Mutating an antibody Fv against a putative pterin-4-alpha-carbinolamine dehydratase

The starting design was a 226-residue antibody Fv, modelled against helices and a neighbouring strand of the putative pterin-4-alpha-carbinolamine dehydratase from Dinoroseobacter shibae. All structures and binding outcomes here were computed, not measured.

Target sequence: MAQKLDDSTRDEHLAPLMRAGWEMVEGRDAIKKTFVFGDFTEAFAFMTGTALWAEKWDHHPEWSNVYKTVEVTLTTHDVGGLSELDIKLASKMDNLA

Starting design: VH: QITLKESGPTLVKPTQTLTLTCTFSGFSLSTSTGKVSWIRQPPGKALEWLALINYKDKKYNNPSLKSRLTVTKDTSKNQVVLTMTNMDPVDTATYYCAREKTFIGFQYWGQGTLVTVSS VL: DIQMTQSPSSLSTSVGDRVTITCRASQGIFSNLAWYQQKPGKAPKLLIYEASTLASGVASRFSGSGSGTDFTFTISSLQPEDVATYFCQQDSSLTLTFGQGTKLEIK

The predicted pose of the binder on its target:
């Protein structure tokens, strides 16, 4: 079962993602990142690859796509904030991109 | 294939400013995976991470050197530039640029360039 | 800053021997740790990431374990080409830090 990130260890979870361009969403315990690709095919391949892992882990992003850009927000609704599932999916997305 | 290469002066006098250029290929700093770090290694000593710049032009500097370091990028030339002010003989080191991947580390490194600081 | 302390600082052993190197972090880093090999005059080569995952193309005699603050790197059977300096690196802070290195030699 997912648990909300502990306040005492949040920074250590988030630091690698911050270096990669993830940011906190203002007013919400969530992280966001804008992914930019060379063209639409690369953006769609990224979304397709991500979808496979999102379904495997039963943890899905809030996202949208316009052309070569994919806007992503991650949070865990069941716990009202960020969980390790968000960190895990963010990591996978960065490495698929 | 991803490659990186450092270029710049190999000899610098104390108090001068060092400027090093990292030229890379096989990836772009305009896409979401683009991030490059500078890392140095004094002869026979540990590696020291200096700075990072990512595709969003976000920069992180090693706090022990913060006021001395500037990192910029030229996305159209696939280049990252490190500027380090007030060089001292203790800054003699091999300087590397390297590409970081999230939660993995530095898989791709330049060959490194030795910068000697002496009068 | 998160300090990384390696032990031992140098090690001399025989071909075929098992080699163990440890790395300790000054605070918890989960499994956010990488191991590198560096030969003289060369850039470091990534061997292991996330404490225990073998990087692509790396020989299976290399392995890593641990989490939190205490980490171990192992060469199951030392080969002549493994003579190098080995470094750990934490990936759990905005400021990345490396261990001081362990110089491995063949006696």
């Amino acid at each position: 079962m997912a648990q909300k990130l502990d306040d005492s260890t949040r920074d250590e979870h988030l630091a690698p993602l911050m270096r990669a361009g993830w940011e906190m969403v203002e007013g919400r315990d969530a992280i966001k990142k804008t992914f930019v690709f060379g063209d639409f095919t690369e953006a769609f391949a990224f979304m397709t690859g991500t979808a496979l892992w999102a379904e495997k882990w039963d943890h899905h992003p809030e996202w949208s796509n316009v052309y070569k850009t994919v806007e992503v927000t991650l949070t865990t609704h069941d716990v009202g904030g960020l969980s390790e599932l968000d960190i895990k999916l963010a990591s996978k997305m960065d490495n698929l991109a | 294939q991803i490659t990186l290469k450092e270029s710049g002066p190999t000899l610098v006098k104390p108090t001068q400013t060092l400027t090093l250029t990292c030229t890379f290929s096989g990836f772009s700093l305009s896409t979401s995976t683009g991030k490059v770090s500078w890392i140095r290694q004094p002869p026979g000593k540990a590696l020291e991470w200096l700075a990072l710049i990512n595709y969003k032009d976000k920069k992180y500097n090693n706090p022990s050197l913060k006021s001395r370091l500037t990192v910029t990028k030229d996305t159209s030339k696939n280049q990252v530039v490190l500027t380090m002010t007030n060089m001292d003989p203790v800054d003699t080191a091999t300087y590397y640029c390297a590409r970081e991947k999230t939660f993995i580390g530095f898989q791709y490194w330049g060959q490194g360039t030795l910068v000697t600081v002496s009068s | 800053d998160i300090q990384m302390t390696q032990s031992p600082s140098s090690l001399s052993t025989s071909v075929g021997d098992r080699v163990t190197i440890t790395c300790r972090a000054s605070q918890g880093i989960f499994s956010n740790l990488a191991w590198y090999q560096q030969k003289p005059g060369k850039a470091p080569k990534l061997l292991i990431y996330e404490a225990s995952t073998l990087a692509s193309g790396v020989a299976s005699r290399f392995s890593g374990s641990g989490s939190g603050t205490d980490f171990t790197f192992t060469i199951s059977s030392l080969q002549p080409e493994d003579v190098a300096t080995y470094f750990c690196q934490q990936d759990s802070s905005l400021t990345l830090t490396f261990g001081q290195g362990t110089k491995l030699e063949i006696k």

Numbering is sequential along each chain, and binder residues are marked heavy or light. Target Arg19 formed salt bridges with heavy Glu100 and light Asp91, while heavy Leu52, heavy Tyr60 and light Leu96 packed around it. CDR-L1 lay against target Thr9, Glu12 and His13, and CDR-H1 and CDR-H2 met the target strand from Lys33 to Val36. In CDR-H3, heavy Phe103 rested on target Pro16, Leu17, Ile87 and Ser91.

1. The first variant combined heavy Lys35His with light Ser92Gln. The lysine, in CDR-H1, had rested on target Ala20, and the serine, in CDR-L3, had hydrogen-bonded to the backbone of target Glu12. With both installed, the Fv was predicted to be an inferior binder, so the start remained the running best. Both new residues kept those contacts, and the glutamine also packed against Glu12. Nearby, light Asp91 traded its salt bridge to target Arg19 for a backbone hydrogen bond. The contacts did not establish which mutation caused the decline.

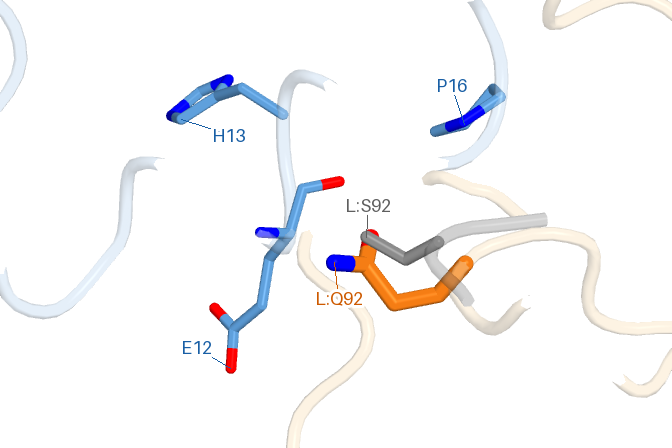
Light Ser92Gln beside target Glu12, His13 and Pro16, with the old side chain gray, the new one orange and target residues blue. The close-ups each come from a single predicted structure, whose polar contacts are dashed; the text follows the consensus of the predictions, so the two can differ.

2. Light Phe30Leu replaced the CDR-L1 ring that lay against target Thr9, Glu12 and His13. With it introduced, predicted affinity rose sharply, and this became the running best. Leucine touched the same residues. Light Asn32 gained a hydrogen bond to the backbone of target Glu12, while light Gln27 and light Ser92 lost their bonds to that residue, the serine packing against it instead. The smaller, nonaromatic side chain probably let the loop settle more comfortably against the start of the helix.

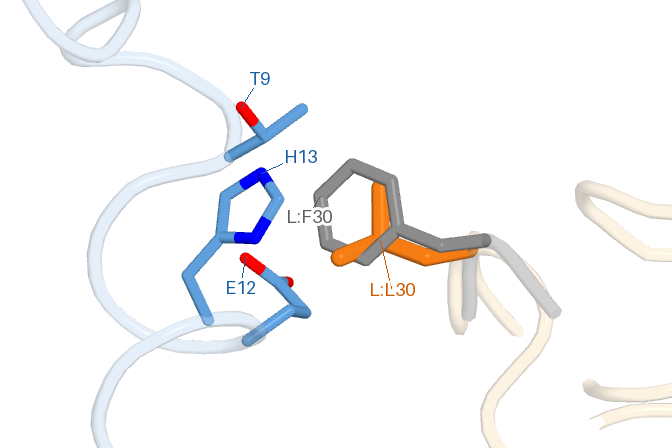
Light Phe30Leu with target Thr9, Glu12 and His13.

3. Heavy Tyr55Glu came with heavy Glu100Gln. The CDR-H2 tyrosine had packed against target Lys33 and hydrogen-bonded to the backbone of target Thr34, and the CDR-H3 glutamate had paired with target Arg19. Binding was expected to decrease greatly relative to the running best. Heavy Glu55 made a salt bridge to Lys33 in place of the tyrosine's contacts, heavy Gln100 found no lasting partner, and heavy Lys56 lost its bridge to target Glu23. The new ion pair apparently could not cover these losses, though the two mutations' shares were not separable.

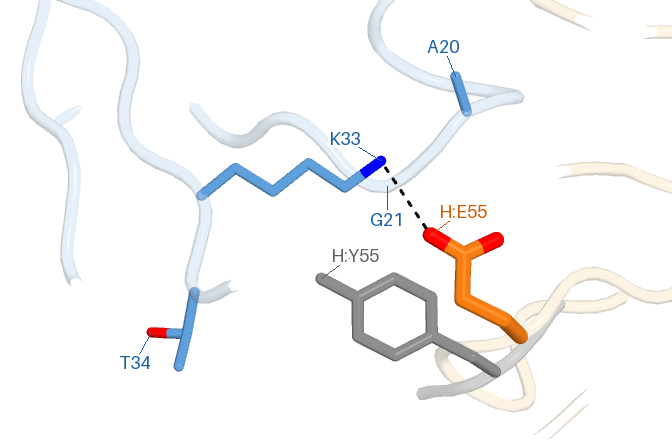
Heavy Tyr55Glu with target Ala20, Gly21, Lys33 and Thr34.

4. Heavy Tyr60Phe removed the hydroxyl from a CDR-H2 residue that hydrogen-bonded to the backbone of target Met18 and leaned on target Arg19. When it was introduced into the running best, modelled binding held steady, and the mutation was not kept. Phenylalanine retained the Arg19 packing without the bond. The hydroxyl probably contributed little overall, as often happens when water can satisfy the same groups in the unbound proteins.

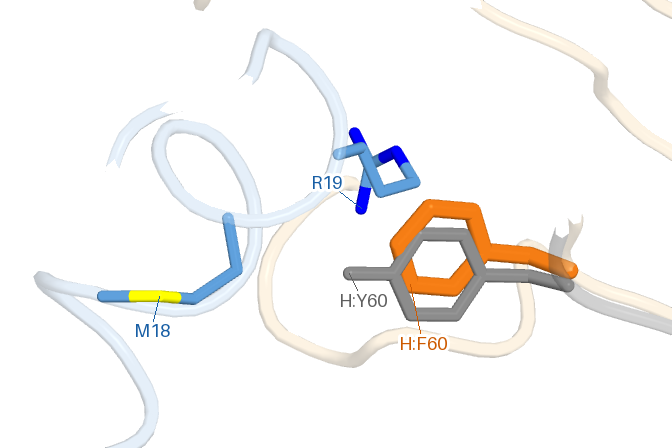
Heavy Tyr60Phe with target Met18 and Arg19.

5. Heavy Lys35Ile and light Asp91Leu exchanged two charged residues for hydrophobic ones. The lysine had touched target Ala20, and the CDR-L3 aspartate had formed a salt bridge with target Arg19. This variant's predicted binding outperformed the running best, and both mutations were carried forward. Isoleucine still sat on Ala20, and leucine hydrogen-bonded to Arg19 through its own backbone. Light Gln27 regained its bond to target Glu12, while heavy Tyr60 lost its bond to target Met18. Burying fewer charges may have lowered the cost of shedding water, with heavy Glu100 still there to balance the arginine, but neither mutation was tested alone.

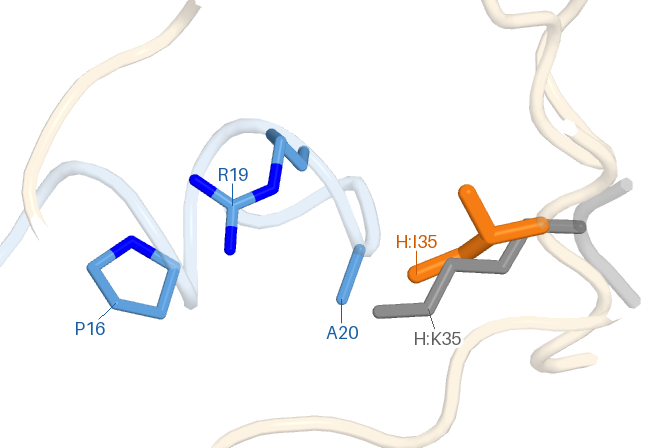
Heavy Lys35Ile with target Pro16, Arg19 and Ala20.

6. Heavy Lys101Arg changed a CDR-H3 residue that only grazed target Asn95. Predicted affinity stayed about the same, and the lysine was retained. Arginine reached Asn95 with a hydrogen bond, while the backbone bond between heavy Ser32 and target Val36 disappeared. The added bond was probably worth little.

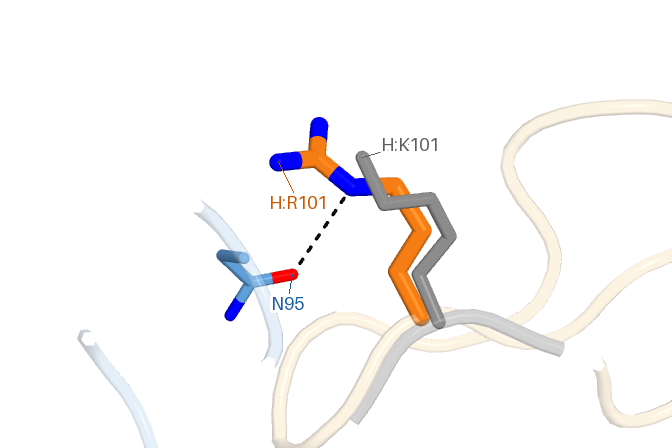
Heavy Lys101Arg with target Asn95.

7. Heavy Gln107Asp was paired with light Ser92Ala. The CDR-H3 glutamine had no persistent contact with the target, and the serine rested against target Glu12. With these installed, the Fv was predicted to be an equivalent binder, leaving the running best unchanged. Aspartate likewise found no partner, alanine kept the Glu12 packing, and heavy Thr102 lost its backbone bond to target Asn95. Neither original side chain seemed to supply anything essential.

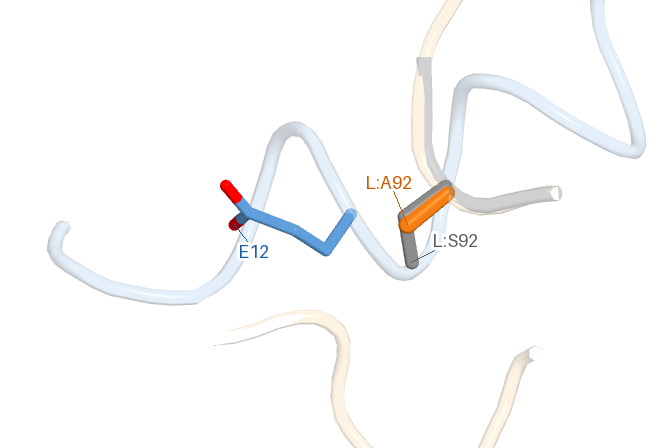
Light Ser92Ala with target Glu12.

8. Heavy Lys101Arg and light Ser92Ala were then combined, replacing the lysine that brushed target Asn95 and the serine against target Glu12. Binding was expected to stay level with the running best, and the pair was not adopted. Arginine again bonded to Asn95 and alanine packed against Glu12. Nothing was lost elsewhere this time, which strengthened the inference that the arginine's bond added little.

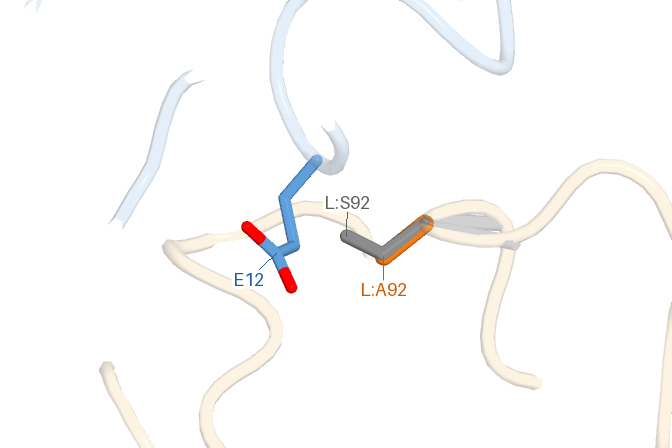
Light Ser92Ala next to target Glu12.

9. Light Ser92Ala was also tried alone, at the same contact with target Glu12. When it was introduced into the running best, computed binding held steady, so serine stayed. Alanine preserved the packing and the other contacts were unchanged, suggesting that the hydroxyl was dispensable in this background.

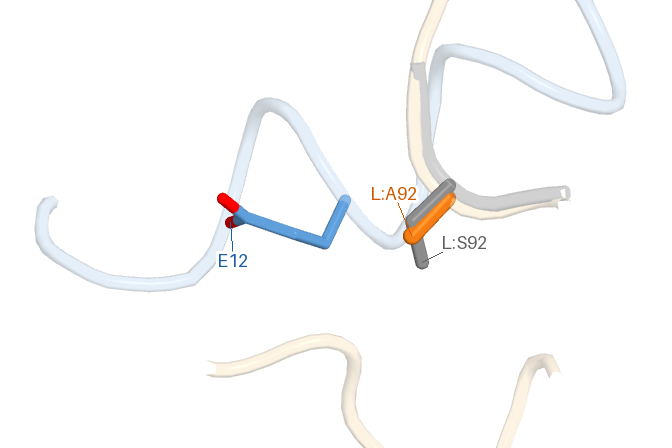
Target Glu12 and the light Ser92Ala mutation.

10. Heavy Glu100Arg reversed the charge of the residue paired with target Arg19. The variant's predicted binding underperformed the running best by a wide margin. The new arginine sat close to Arg19, so repulsion in place of a salt bridge was the likely cause. CDR-H3 contacts also shifted: heavy Lys101 gained bonds to the backbone of target Asn95 and Ala97, while heavy Thr102 lost contacts with target Ala20 and Asn95.

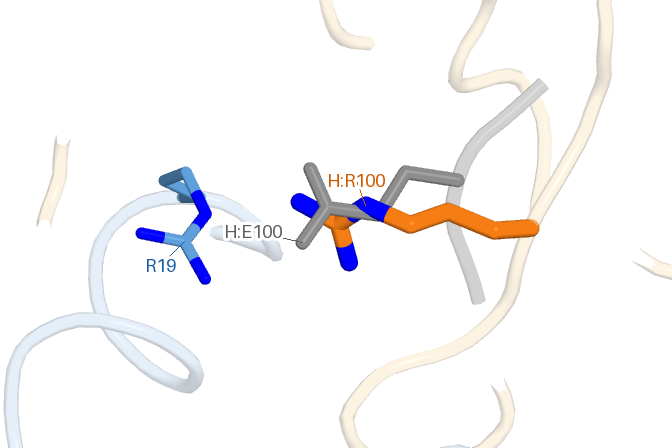
Heavy Glu100Arg with target Arg19.

11. Heavy Lys58Glu and heavy Tyr60Phe both lay in CDR-H2, where the lysine had no stable target contact and the tyrosine leaned on target Arg19. Predicted affinity was essentially unchanged, and neither was kept. The glutamate only skimmed target Met18 and Gly21, the phenylalanine made marginal contact with Met18 and Arg19, and light Leu94 lost its packing against Met18. This edge of the interface appeared tolerant, even of a charge reversal.

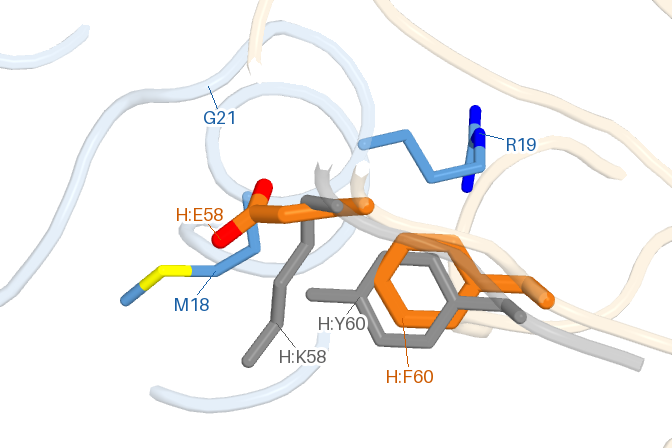
Heavy Tyr60Phe and heavy Lys58Glu with target Met18, Arg19 and Gly21.

12. Heavy Glu100Gln and light Ser92Asn altered the salt-bridge partner of target Arg19 and the serine against target Glu12. With both installed, the Fv was predicted to be a far inferior binder to the running best. Asparagine kept the Glu12 packing, but glutamine hardly reached Arg19. Heavy Thr102 shifted toward target Pro16 and Leu17, and light Leu30 lost contact with target Thr9. Since glutamine has roughly glutamate's shape without its charge, the missing ion pair was the likeliest cause, although the asparagine may have contributed.

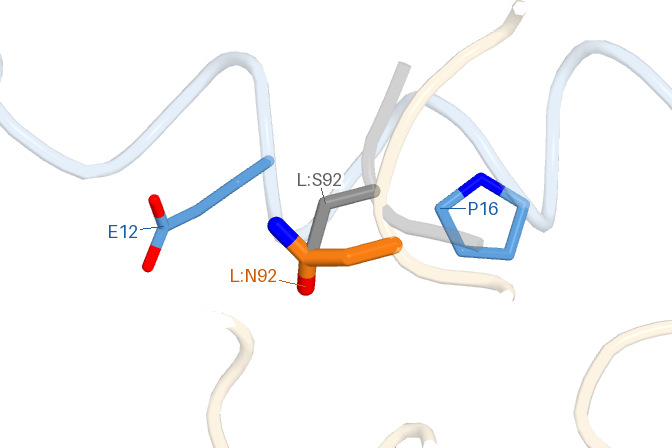
Light Ser92Asn with target Glu12 and Pro16.

13. Heavy Glu100Gln next came with light Leu94Trp. The glutamate had paired with target Arg19, and the CDR-L3 leucine had covered target Ala15 and Met18. With these introduced, modelled affinity fell below the running best. Tryptophan covered the same residues, while glutamine made no sustained contact, again pointing to the lost salt bridge. The fall was milder than in the other variants carrying this glutamine, but that did not establish a benefit from tryptophan alone.

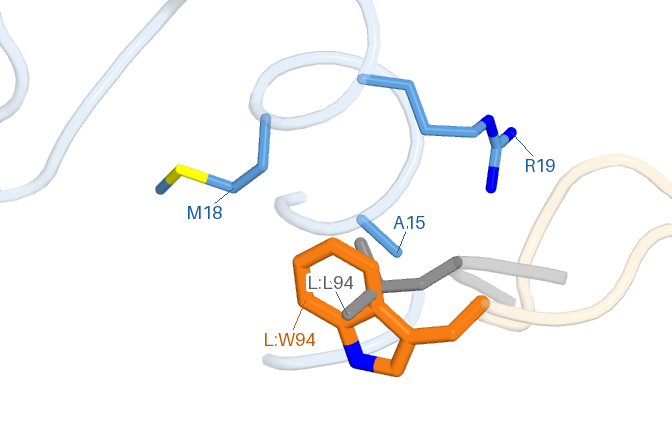
Light Leu94Trp with target Ala15, Met18 and Arg19.

14. Heavy Thr31Arg was combined with light Leu30Tyr. The CDR-H1 threonine had packed against target Val36 and Phe37, and the leucine against target Thr9, Glu12 and His13. Binding was expected to decrease relative to the running best. Arginine exchanged the threonine's packing for a salt bridge to target Glu42, and heavy Ser32 lost its backbone bond to Val36. Tyrosine added hydrogen bonds to Thr9 and His13. A looser hold on the strand, the return of an aromatic ring at light position 30, or both may have outweighed the new polar contacts.

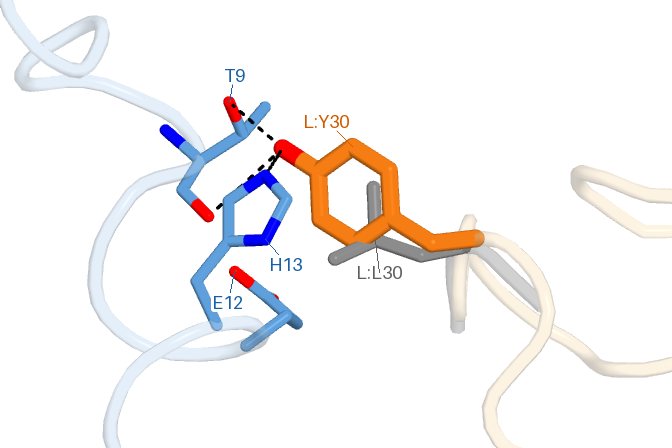
Light Leu30Tyr with target Thr9, Glu12 and His13.

15. Heavy Ile35Gln put a neutral polar side chain where isoleucine touched target Ala20. The variant's predicted binding paralleled the running best, and isoleucine was retained. Glutamine made the same contact, suggesting that this position did not strictly need a hydrophobic residue.

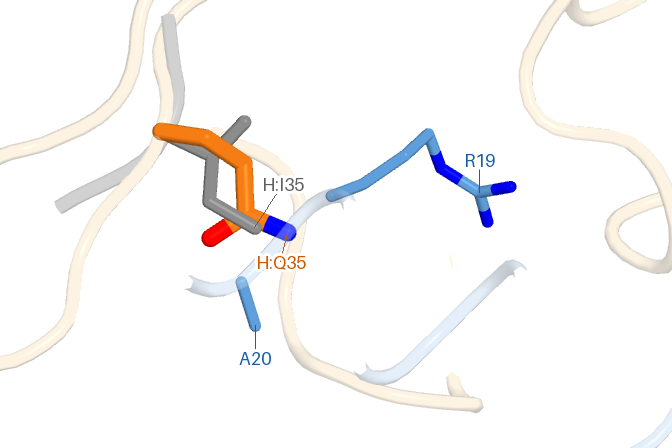
Heavy Ile35Gln with target Arg19 and Ala20.

The overall best was variant 5, carrying light Phe30Leu, heavy Lys35Ile and light Asp91Leu. It was predicted to bind far better than the start, and its interface was modelled with confidence.

Final design: VH: QITLKESGPTLVKPTQTLTLTCTFSGFSLSTSTGIVSWIRQPPGKALEWLALINYKDKKYNNPSLKSRLTVTKDTSKNQVVLTMTNMDPVDTATYYCAREKTFIGFQYWGQGTLVTVSS VL: DIQMTQSPSSLSTSVGDRVTITCRASQGILSNLAWYQQKPGKAPKLLIYEASTLASGVASRFSGSGSGTDFTFTISSLQPEDVATYFCQQLSSLTLTFGQGTKLEIK

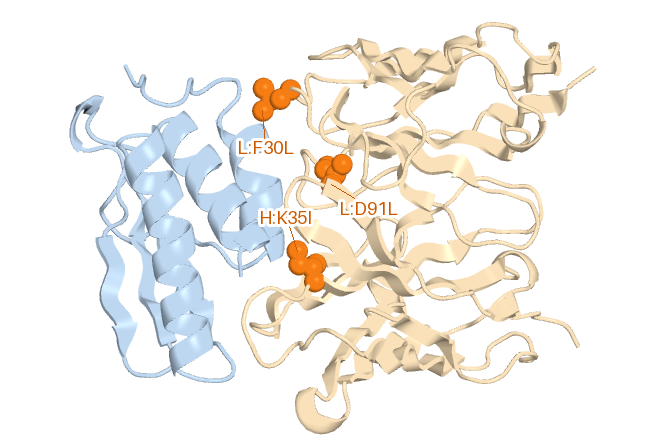
The whole final complex, with the target pale blue, the binder pale orange and side chains that differ from the start as orange spheres.

For this target, the predictions favored an acidic partner for target Arg19 at heavy position 100, since every variant that replaced Glu100 fared worse. They favored leucine over phenylalanine at light position 30, against target Thr9, Glu12 and His13. They also preferred uncharged residues at heavy 35 and light 91 as a pair, with isoleucine or glutamine at the former and leucine at the latter. Heavy Phe103 kept its largely hydrophobic contacts in the final design, but its importance was never tested.

Heavy positions 58, 60, 101 and 107 accepted the mutations tried without predicted gain, as light 92 did alanine. The predictions argued most clearly against neutralizing or reversing heavy Glu100. More tentatively, because the mutations came in pairs, they argued against tyrosine at light 30, larger amides at light 92, and trading the packing of heavy Thr31 or heavy Tyr55 for new salt bridges.